# Side-chain chemistry at the interface between a minibinder and prophage minor tail protein Z

A binder for this site on prophage minor tail protein Z (GPZ), from Rhodobacterales, faces a twofold chemical problem. It must satisfy the backbone hydrogen bonds of a strand edge while fitting against neighboring helices, where nonpolar side chains lie close to acidic ones.

Target sequence: MFNVNGYEDRELQRFANRLGALGKEGPKVANRAINRAGDMARAQVVRTLAVEVGLPQKTIRAAVHTRRSDWDHLSYTLESVGGDVSLRYFKKRETRDGVVAYLGRSRGNEEFIGNTFFRGGAFPGRRVDLTGTLGGHVYGRAGGRTELERLRSGVVIPLEMVEGASAVAFDEVVAKVLPQRLDHEIGRVL

Starting binder, 84 residues: MKKKIELDIEEYLDKKMKEEIAEMESIIEGLESGELKLSEEEKRKIVIKSLSFLITVLFFGYPNDEEFEIFMKTRKELKRKLSQ

In silico complex, binder last:
């Protein structure tokens, strides 16, 4: 039979001995564990978000700001500020009738946007690529005028971060990693 | 638009404390009803898991004395039931 009291007494005595020797290192230990778990969770958020919305990880990292834990504030924060992202940042191709944009898994990967362009010229005989002149943005031809309207993707990175699979990924990584890192850091200083 | 995701150590420990208490209460209830049957290995894992969490909160400190007291009381009852 497992002796609950004998096992627990031994483990608590080991803990008490080590804690007495350490003094007040709790915040330092917590800080290291939080930042390690947070960094791992952030990495998974970036990977997941990039797939879900069809943007390069570099673009996601630029849009998601990190505040790391410190001794005075034991928390790890991912923050994003922004609005509807221009289609310029997305992988896309031009067809005779419009632009096919790759808006990630959450939007079925491909979306056709009729009567638009980003390269210009008559399809397919046009050999001049105006992508650079147009800044990579997608424009609509509606209206019959020389004035162009720049199209947005419908992707709002702050919302995608907190409402989608990346928020779940953050929580799952934290739930798995943070207990392990806390145990590791406690054992390291004890 | 501005949104954030936050990992806060006090919020984590508070959530974890509530989960641990609820889990222990569920086990106690199952043992009292007779519906839960546990091997000696399963009993050992349950005790070790709750002990590991106890060590963690003692190391970092737990600010809510009332909840900590509930945890300790519930854990004592659980150990008693597992020893029967």
């Amino acid at each position: 039979m497992f002796n609950v009291n004998g096992y627990e007494d031994r483990e608590l005595q080991r803990f008490a001995n080590r804690l007495g020797a350490l003094g007040k290192e709790g915040p330092k230990v917590a800080n290291r564990a939080i930042n390690r778990a947070g960094d791992m969770a952030r990495a998974q958020v970036v990977r997941t978000l990039a797939v879900e919305v069809g943007l390069p990880q570099k673009t996601i990292r630029a849009a998601v700001h990190t505040r790391r834990s410190d001794w005075d504030h034991l928390s790890y924060t991912l923050e994003s500020v922004g609005g509807d992202v221009s289609l310029r940042y997305f992988k896309k191709r031009e067809t005779r009738d419009g632009v096919v944009a790759y808006l990630g898994r959450s939007r079925g990967n491909e979306e056709f946007i009729g009567n638009t362009f980003f390269r210009g010229g008559a399809f397919p005989g046009r050999r001049v690529d105006l992508t650079g002149t147009l800044g990579g943005h997608v424009y609509g031809r509606a209206g019959g005028r020389t004035e162009l309207e720049r199209l947005r993707s419908g992707v709002v990175i702050p919302l995608e971060m907190v409402e989608g699979a990346s928020a779940v990924a953050f929580d799952e990584v934290v739930a798995k990693v943070l207990p392990q890192r806390l145990d590791h850091e406690i054992g390291r200083v004890l | 638009m501005k949104k954030k995701i936050e990992l806060d150590i006090e919020e984590y420990l508070d959530k974890k404390m509530k989960e641990e208490i609820a889990e222990m209460e569920s086990i106690i209830e199952g043992l009292e009803s007779g519906e839960l049957k546990l091997s000696e290995e399963e009993k050992r894992k349950i005790v070790i898991k709750s002990l590991s969490f106890l060590i963690t909160v003692l190391f970092f400190g737990y600010p809510n004395d009332e909840e900590f007291e509930i945890f300790m009381k519930t854990r004592k009852e659980l150990k008693r039931k597992l020893s029967q």

The binder's first strand pairs with target residues 74 to 82, and its helices lie against the target's helices. Every edit is made to the binder, and each candidate derives from the current lead, initially the starting design. All structures, and all verdicts on whether binding rises, falls or holds, are computed rather than measured.

## The strand and the adjoining helix

The first candidate changes isoleucine 9 to arginine and tyrosine 12 to glutamine, and its predicted binding is far worse than the current lead's. In the lead, these first-helix residues cover a nonpolar patch: Ile9 touches target Ile34, Leu74 and Leu182, and Tyr12 touches target Leu178. No reliable bound structure emerges for the candidate, but polar groups plausibly suit this patch poorly.

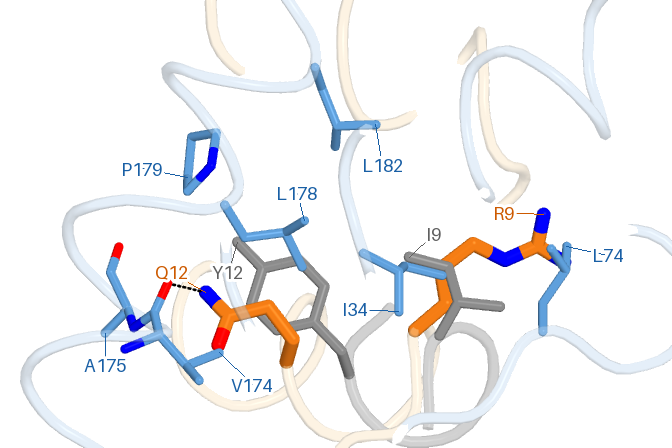
Isoleucine 9 to arginine and tyrosine 12 to glutamine near target Ile34, Leu74, Leu178 and Leu182, with old side chains gray, new ones orange and target residues blue. These views use one predicted model apiece and draw its polar contacts as dashes; the text follows the consensus of the predictions, so the two can differ.

Changing methionine 1 to phenylalanine and arginine 75 to glutamine has a neutral predicted effect. At the strand's tip, Phe1 keeps the backbone hydrogen bond to target Gly82 and extends its contacts from Leu159 to Val156 and Pro158. In the third helix, Gln75 gives up the salt bridge to target Glu8. Gain and loss may cancel, or both may matter little; the lead stands.

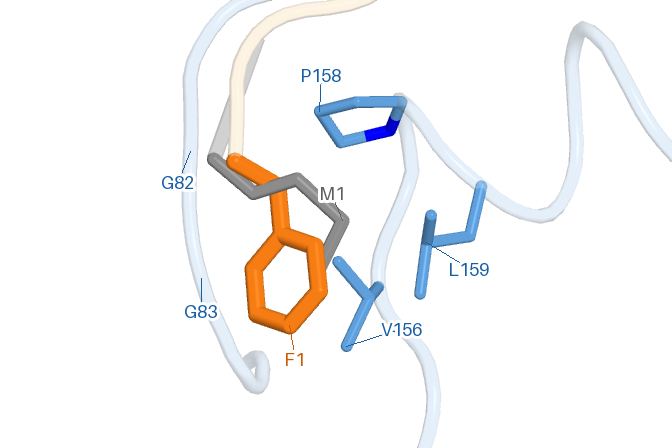
Methionine 1 to phenylalanine beside target Gly82, Val156, Pro158 and Leu159.

With lysine 3 to isoleucine and leucine 58 to isoleucine, the binder is expected to bind less well than the current lead. Ile3 retains the backbone bond to target Ser80 and the contacts with Pro158 and Val162, adding Leu159. In the second helix, position 58 still touches target Phe15. These contacts do not explain the decline.

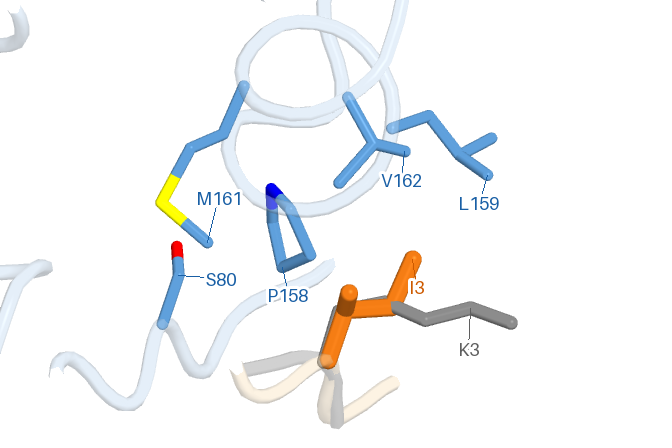
Lysine 3 to isoleucine beside target Ser80, Pro158, Leu159 and Val162.

A candidate carrying isoleucine 9 to glutamine and serine 52 to histidine underperforms the current lead in the model. Gln9 preserves the backbone bond to target Leu74 but loses the packing against Ile34, Leu74 and Leu182. Position 52, in the second helix, merely exchanges a glancing contact with target Asp183 for others with Tyr7 and Pro179. Lost nonpolar packing at position 9 is the likelier cause, although neither edit is tested alone.

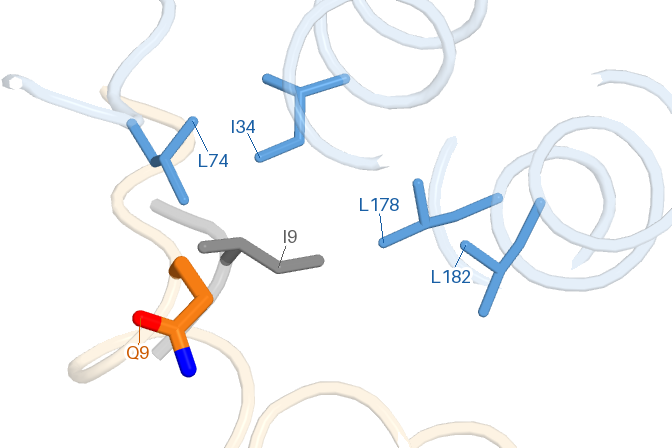
Isoleucine 9 to glutamine among target Ile34, Leu74, Leu178 and Leu182.

## The second helix and the strand's inner face

When isoleucine 48 to glutamate and leucine 58 to aspartate are combined, computed binding is judged equivalent, and the lead is retained. Glu48 still lies against target Tyr7 and adds a hydrogen bond to it, whereas Asp58 only grazes target Phe15 and Leu19. Unless the new bond masks a loss, the leucine's packing on Phe15 appears dispensable.

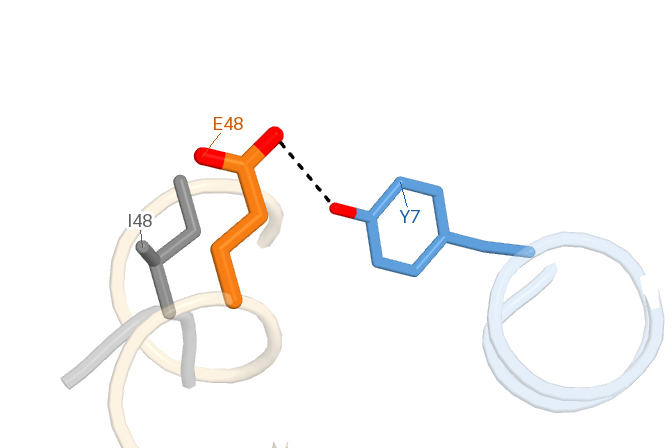
Isoleucine 48 to glutamate beside target Tyr7.

The next candidate joins isoleucine 5 to methionine, aspartate 8 to tyrosine, phenylalanine 59 to methionine and arginine 75 to lysine, and the predicted effect is unfavorable. In the lead, Ile5 faces target Met161, Ala167 and Phe170, Asp8 touches Ser75, and Arg75 pairs with Glu8. Phe59 spans a broad nonpolar surface that includes target Phe15, Val29 and Ile186. Flexible methionines might fill their sites less well, but without a dependable model of the complex the cause remains open.

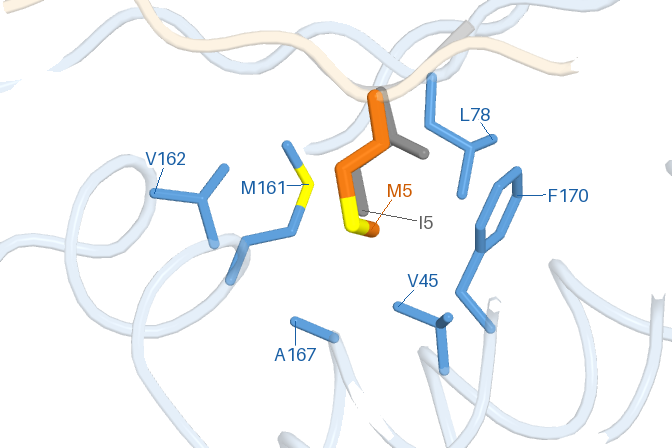
Isoleucine 5 to methionine near target Leu78, Met161, Ala167 and Phe170.

A variant with methionine 1 to tyrosine, tyrosine 12 to aspartate, leucine 58 to alanine and phenylalanine 59 to tyrosine is predicted to bind far worse than the current lead. It too yields no trustworthy bound arrangement. Earlier candidates tolerated a ring at position 1 and reduced packing at 58. Suspicion therefore falls on the charge replacing a ring beside target Leu178, and on the hydroxyl added in Phe59's nonpolar surroundings.

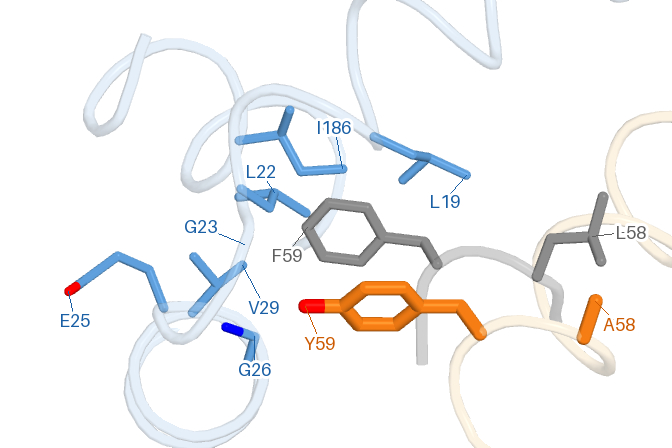
Phenylalanine 59 to tyrosine and leucine 58 to alanine near target Leu19, Leu22, Val29 and Ile186.

Carrying lysine 3 to leucine, glutamate 6 to phenylalanine, leucine 7 to glutamine and glutamate 40 to aspartate, the binder falls short of the current lead in predicted binding. Gln7 keeps the backbone bond to target Tyr76 and adds a hydrogen bond with Ser75, but loses Ile34 and Leu178 and brings an amide against Phe170 and Val174. Phe6 trades a hydrogen bond to target Ser75 for contact with Thr77. Leu3 adds target Leu159, while position 40, in the second helix, had little contact to lose. Polarity at position 7 is one plausible cost among these edits.

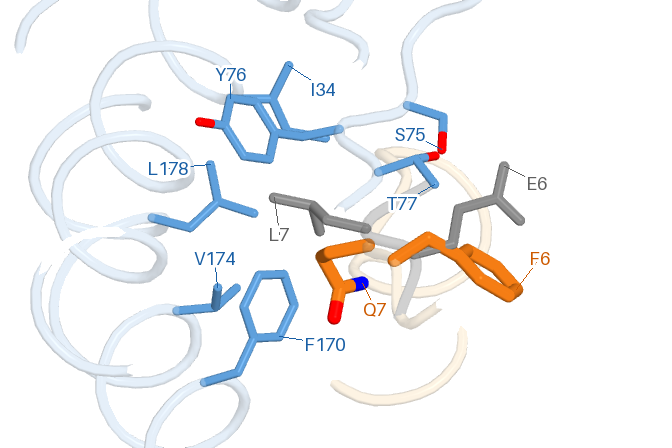
Leucine 7 to glutamine and glutamate 6 to phenylalanine near target Ser75, Thr77, Phe170 and Val174.

For isoleucine 5 to leucine with isoleucine 55 to lysine, modelled binding is judged better. Leu5 keeps its predecessor's contacts and adds packing on target Leu78 and Val162, suggesting that branching farther from the backbone suits this pocket. In the second helix, Lys55 still lies against target Phe15 while its amine forms a salt bridge with Glu11. Either edit could be responsible, and both pass into the new lead.

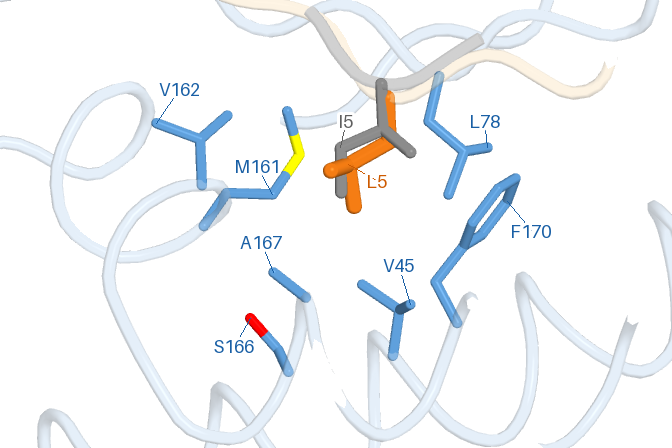
Isoleucine 5 to leucine among target Leu78, Met161, Val162, Ala167 and Phe170.

## Along the paired strands

Combining lysine 3 to leucine, leucine 7 to isoleucine, serine 52 to asparagine and leucine 58 to tryptophan has a strongly unfavorable predicted effect. Leu3 reproduces the lysine's contacts, and Ile7 exchanges target Leu178 for Ala37 and Tyr76. Asn52 loses the hydrogen bond that serine makes to target Asp183 in this lead, while Trp58 touches target Leu12 as well as Phe15. Such modest shifts leave the size of the drop unexplained, though all three candidates replacing Lys3 have fared worse.

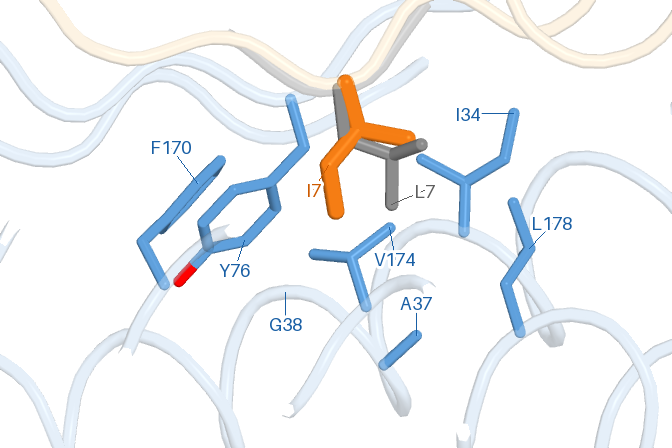
Leucine 7 to isoleucine among target Ile34, Ala37, Tyr76, Phe170 and Val174.

With lysine 4 to glutamate and leucine 54 to alanine, the binder is expected to bind about as well as the current lead, which stays in place. Glu4 keeps contact with target Thr77 but brings a like charge near Glu79, and Ala54, in the second helix, still reaches target Leu12. Any repulsion may be softened by solvent or offset by a new salt bridge from binder Lys55 to target Asp183.

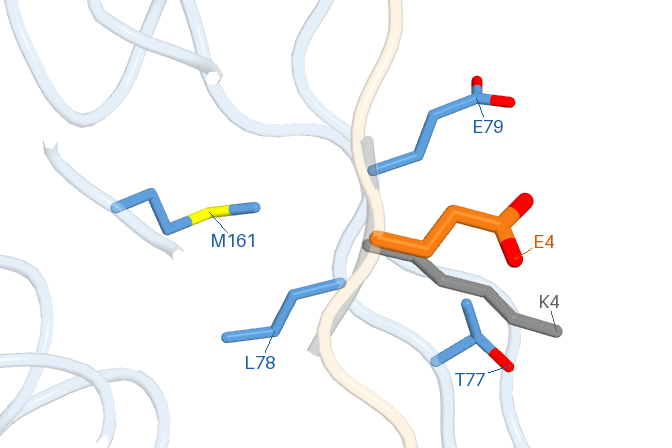
Lysine 4 to glutamate beside target Thr77 and Glu79.

## The faces of the target helices

A candidate bearing isoleucine 9 to phenylalanine and leucine 51 to phenylalanine outperforms the current lead in the model. Phe9 retains target Ile34 and Leu74 and gains Ala30 and Leu182, which the isoleucine misses in this lead. In the second helix, Phe51 keeps target Glu8 and Leu12 and swaps Tyr7 for Glu11. Fuller nonpolar coverage at position 9 would fit the earlier losses with arginine and glutamine, but the credit cannot be divided. Both edits are carried forward.

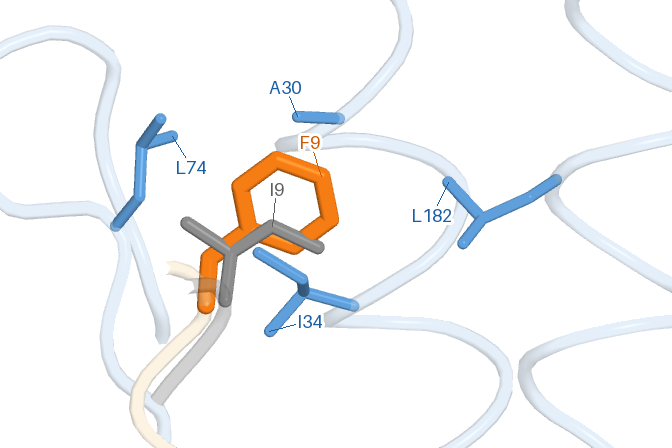
Isoleucine 9 to phenylalanine among target Ala30, Ile34, Leu74 and Leu182.

After tyrosine 12 to leucine and phenylalanine 60 to tryptophan, computed binding is judged far worse. Tyr12 in the lead covers target Leu178, Pro179 and Leu182, whereas leucine only brushes Val174 and Leu178. Trp60, in the second helix, loses target Gly26 and gains Ile186, and binder Phe9 loses target Ala30. Nonpolar character alone may be insufficient at position 12, or the larger ring at 60 may crowd its neighbors.

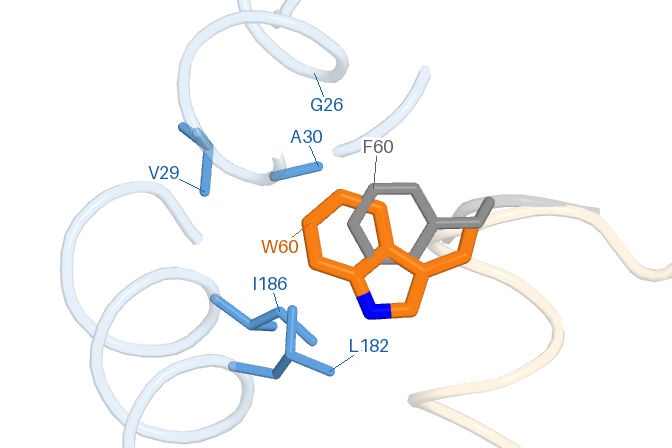
Phenylalanine 60 to tryptophan near target Gly26, Val29, Ala30, Leu182 and Ile186.

Together, leucine 7 to isoleucine, tyrosine 12 to tryptophan, serine 52 to arginine and threonine 56 to isoleucine have a favorable predicted effect. Ile7 gives up target Ile34 and Leu178 but packs against Tyr76, and Trp12 preserves the tyrosine's contacts. Arg52 rests against target Asp183 in place of serine's hydrogen bond. In the second helix, Ile56 replaces a hydroxyl with hydrocarbon and extends from target Ile186 to Pro179 and Leu182, a plausible source of the gain. Since Ile7 also appeared in a much poorer candidate, its own value is uncertain. All four edits enter the lead.

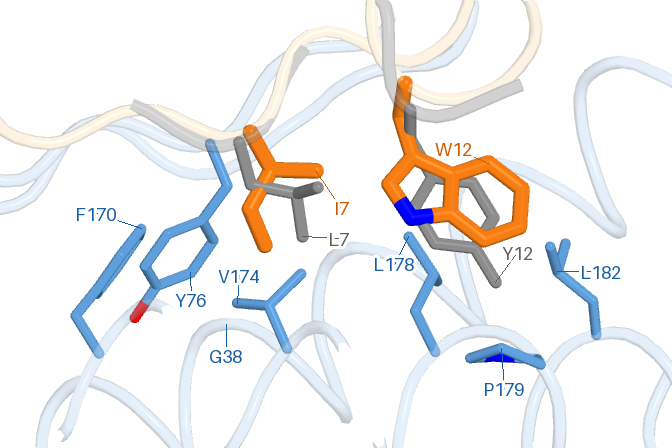
Leucine 7 to isoleucine and tyrosine 12 to tryptophan near target Tyr76, Phe170, Leu178, Pro179 and Leu182.

A variant with aspartate 8 to glutamate and lysine 15 to arginine is predicted to match the current lead and is not adopted. The longer Glu8 makes fuller contact with target Ser75, while position 15, in the first helix, has no lasting target contact before or after. Both edits conserve charge at the interface's margin, which probably accounts for the small effect.

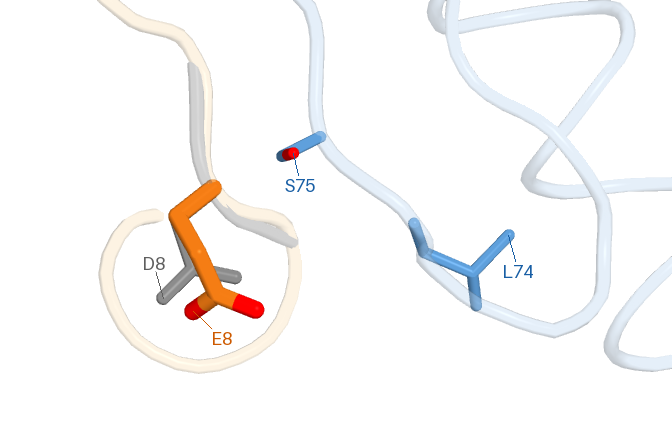
Aspartate 8 to glutamate beside target Leu74 and Ser75.

## The assembled interface

The best design overall carries Leu5, Ile7, Phe9, Trp12, Phe51, Arg52, Lys55 and Ile56. Its interface is modelled with confidence, and its predicted binding is far better than the starting design's.

Final sequence: MKKKLEIDFEEWLDKKMKEEIAEMESIIEGLESGELKLSEEEKRKIVIKSFRFLKIVLFFGYPNDEEFEIFMKTRKELKRKLSQ

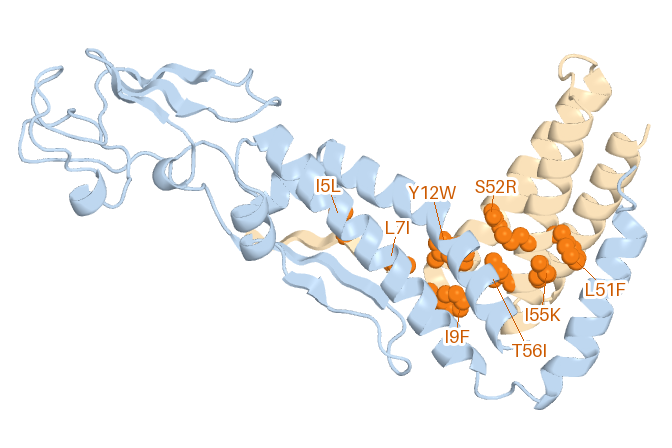
The whole final complex, with the target pale blue, the binder pale orange and side chains that differ from the start as orange spheres.

The predictions favor a binder whose positions 1, 3, 5, 7 and 9 form backbone hydrogen bonds along the target's strand edge. Beside that pairing, they favor leucine at 5 and a branched nonpolar residue at 7, both against target Phe170, with phenylalanine at 9 over target Ile34 and a large aromatic ring at 12 over Leu178 and Pro179. In the second helix, isoleucine at 56 and phenylalanines at 59 and 60 cover the nonpolar surface around target Val29, Leu182 and Ile186, while phenylalanine at 51 meets target Leu12. Basic residues sit near the target's acids: Arg52 and Lys55 by Asp183, and Arg75 and Lys79 by Glu8.

Because the edits come in groups, these preferences remain inferences. Positions 4, 15, 48 and 54 appear comparatively tolerant. The predictions argue against polar residues at 7 and 9, nonaromatic residues at 12, aliphatic replacements for Lys3, and disturbing the phenylalanines at 59 and 60.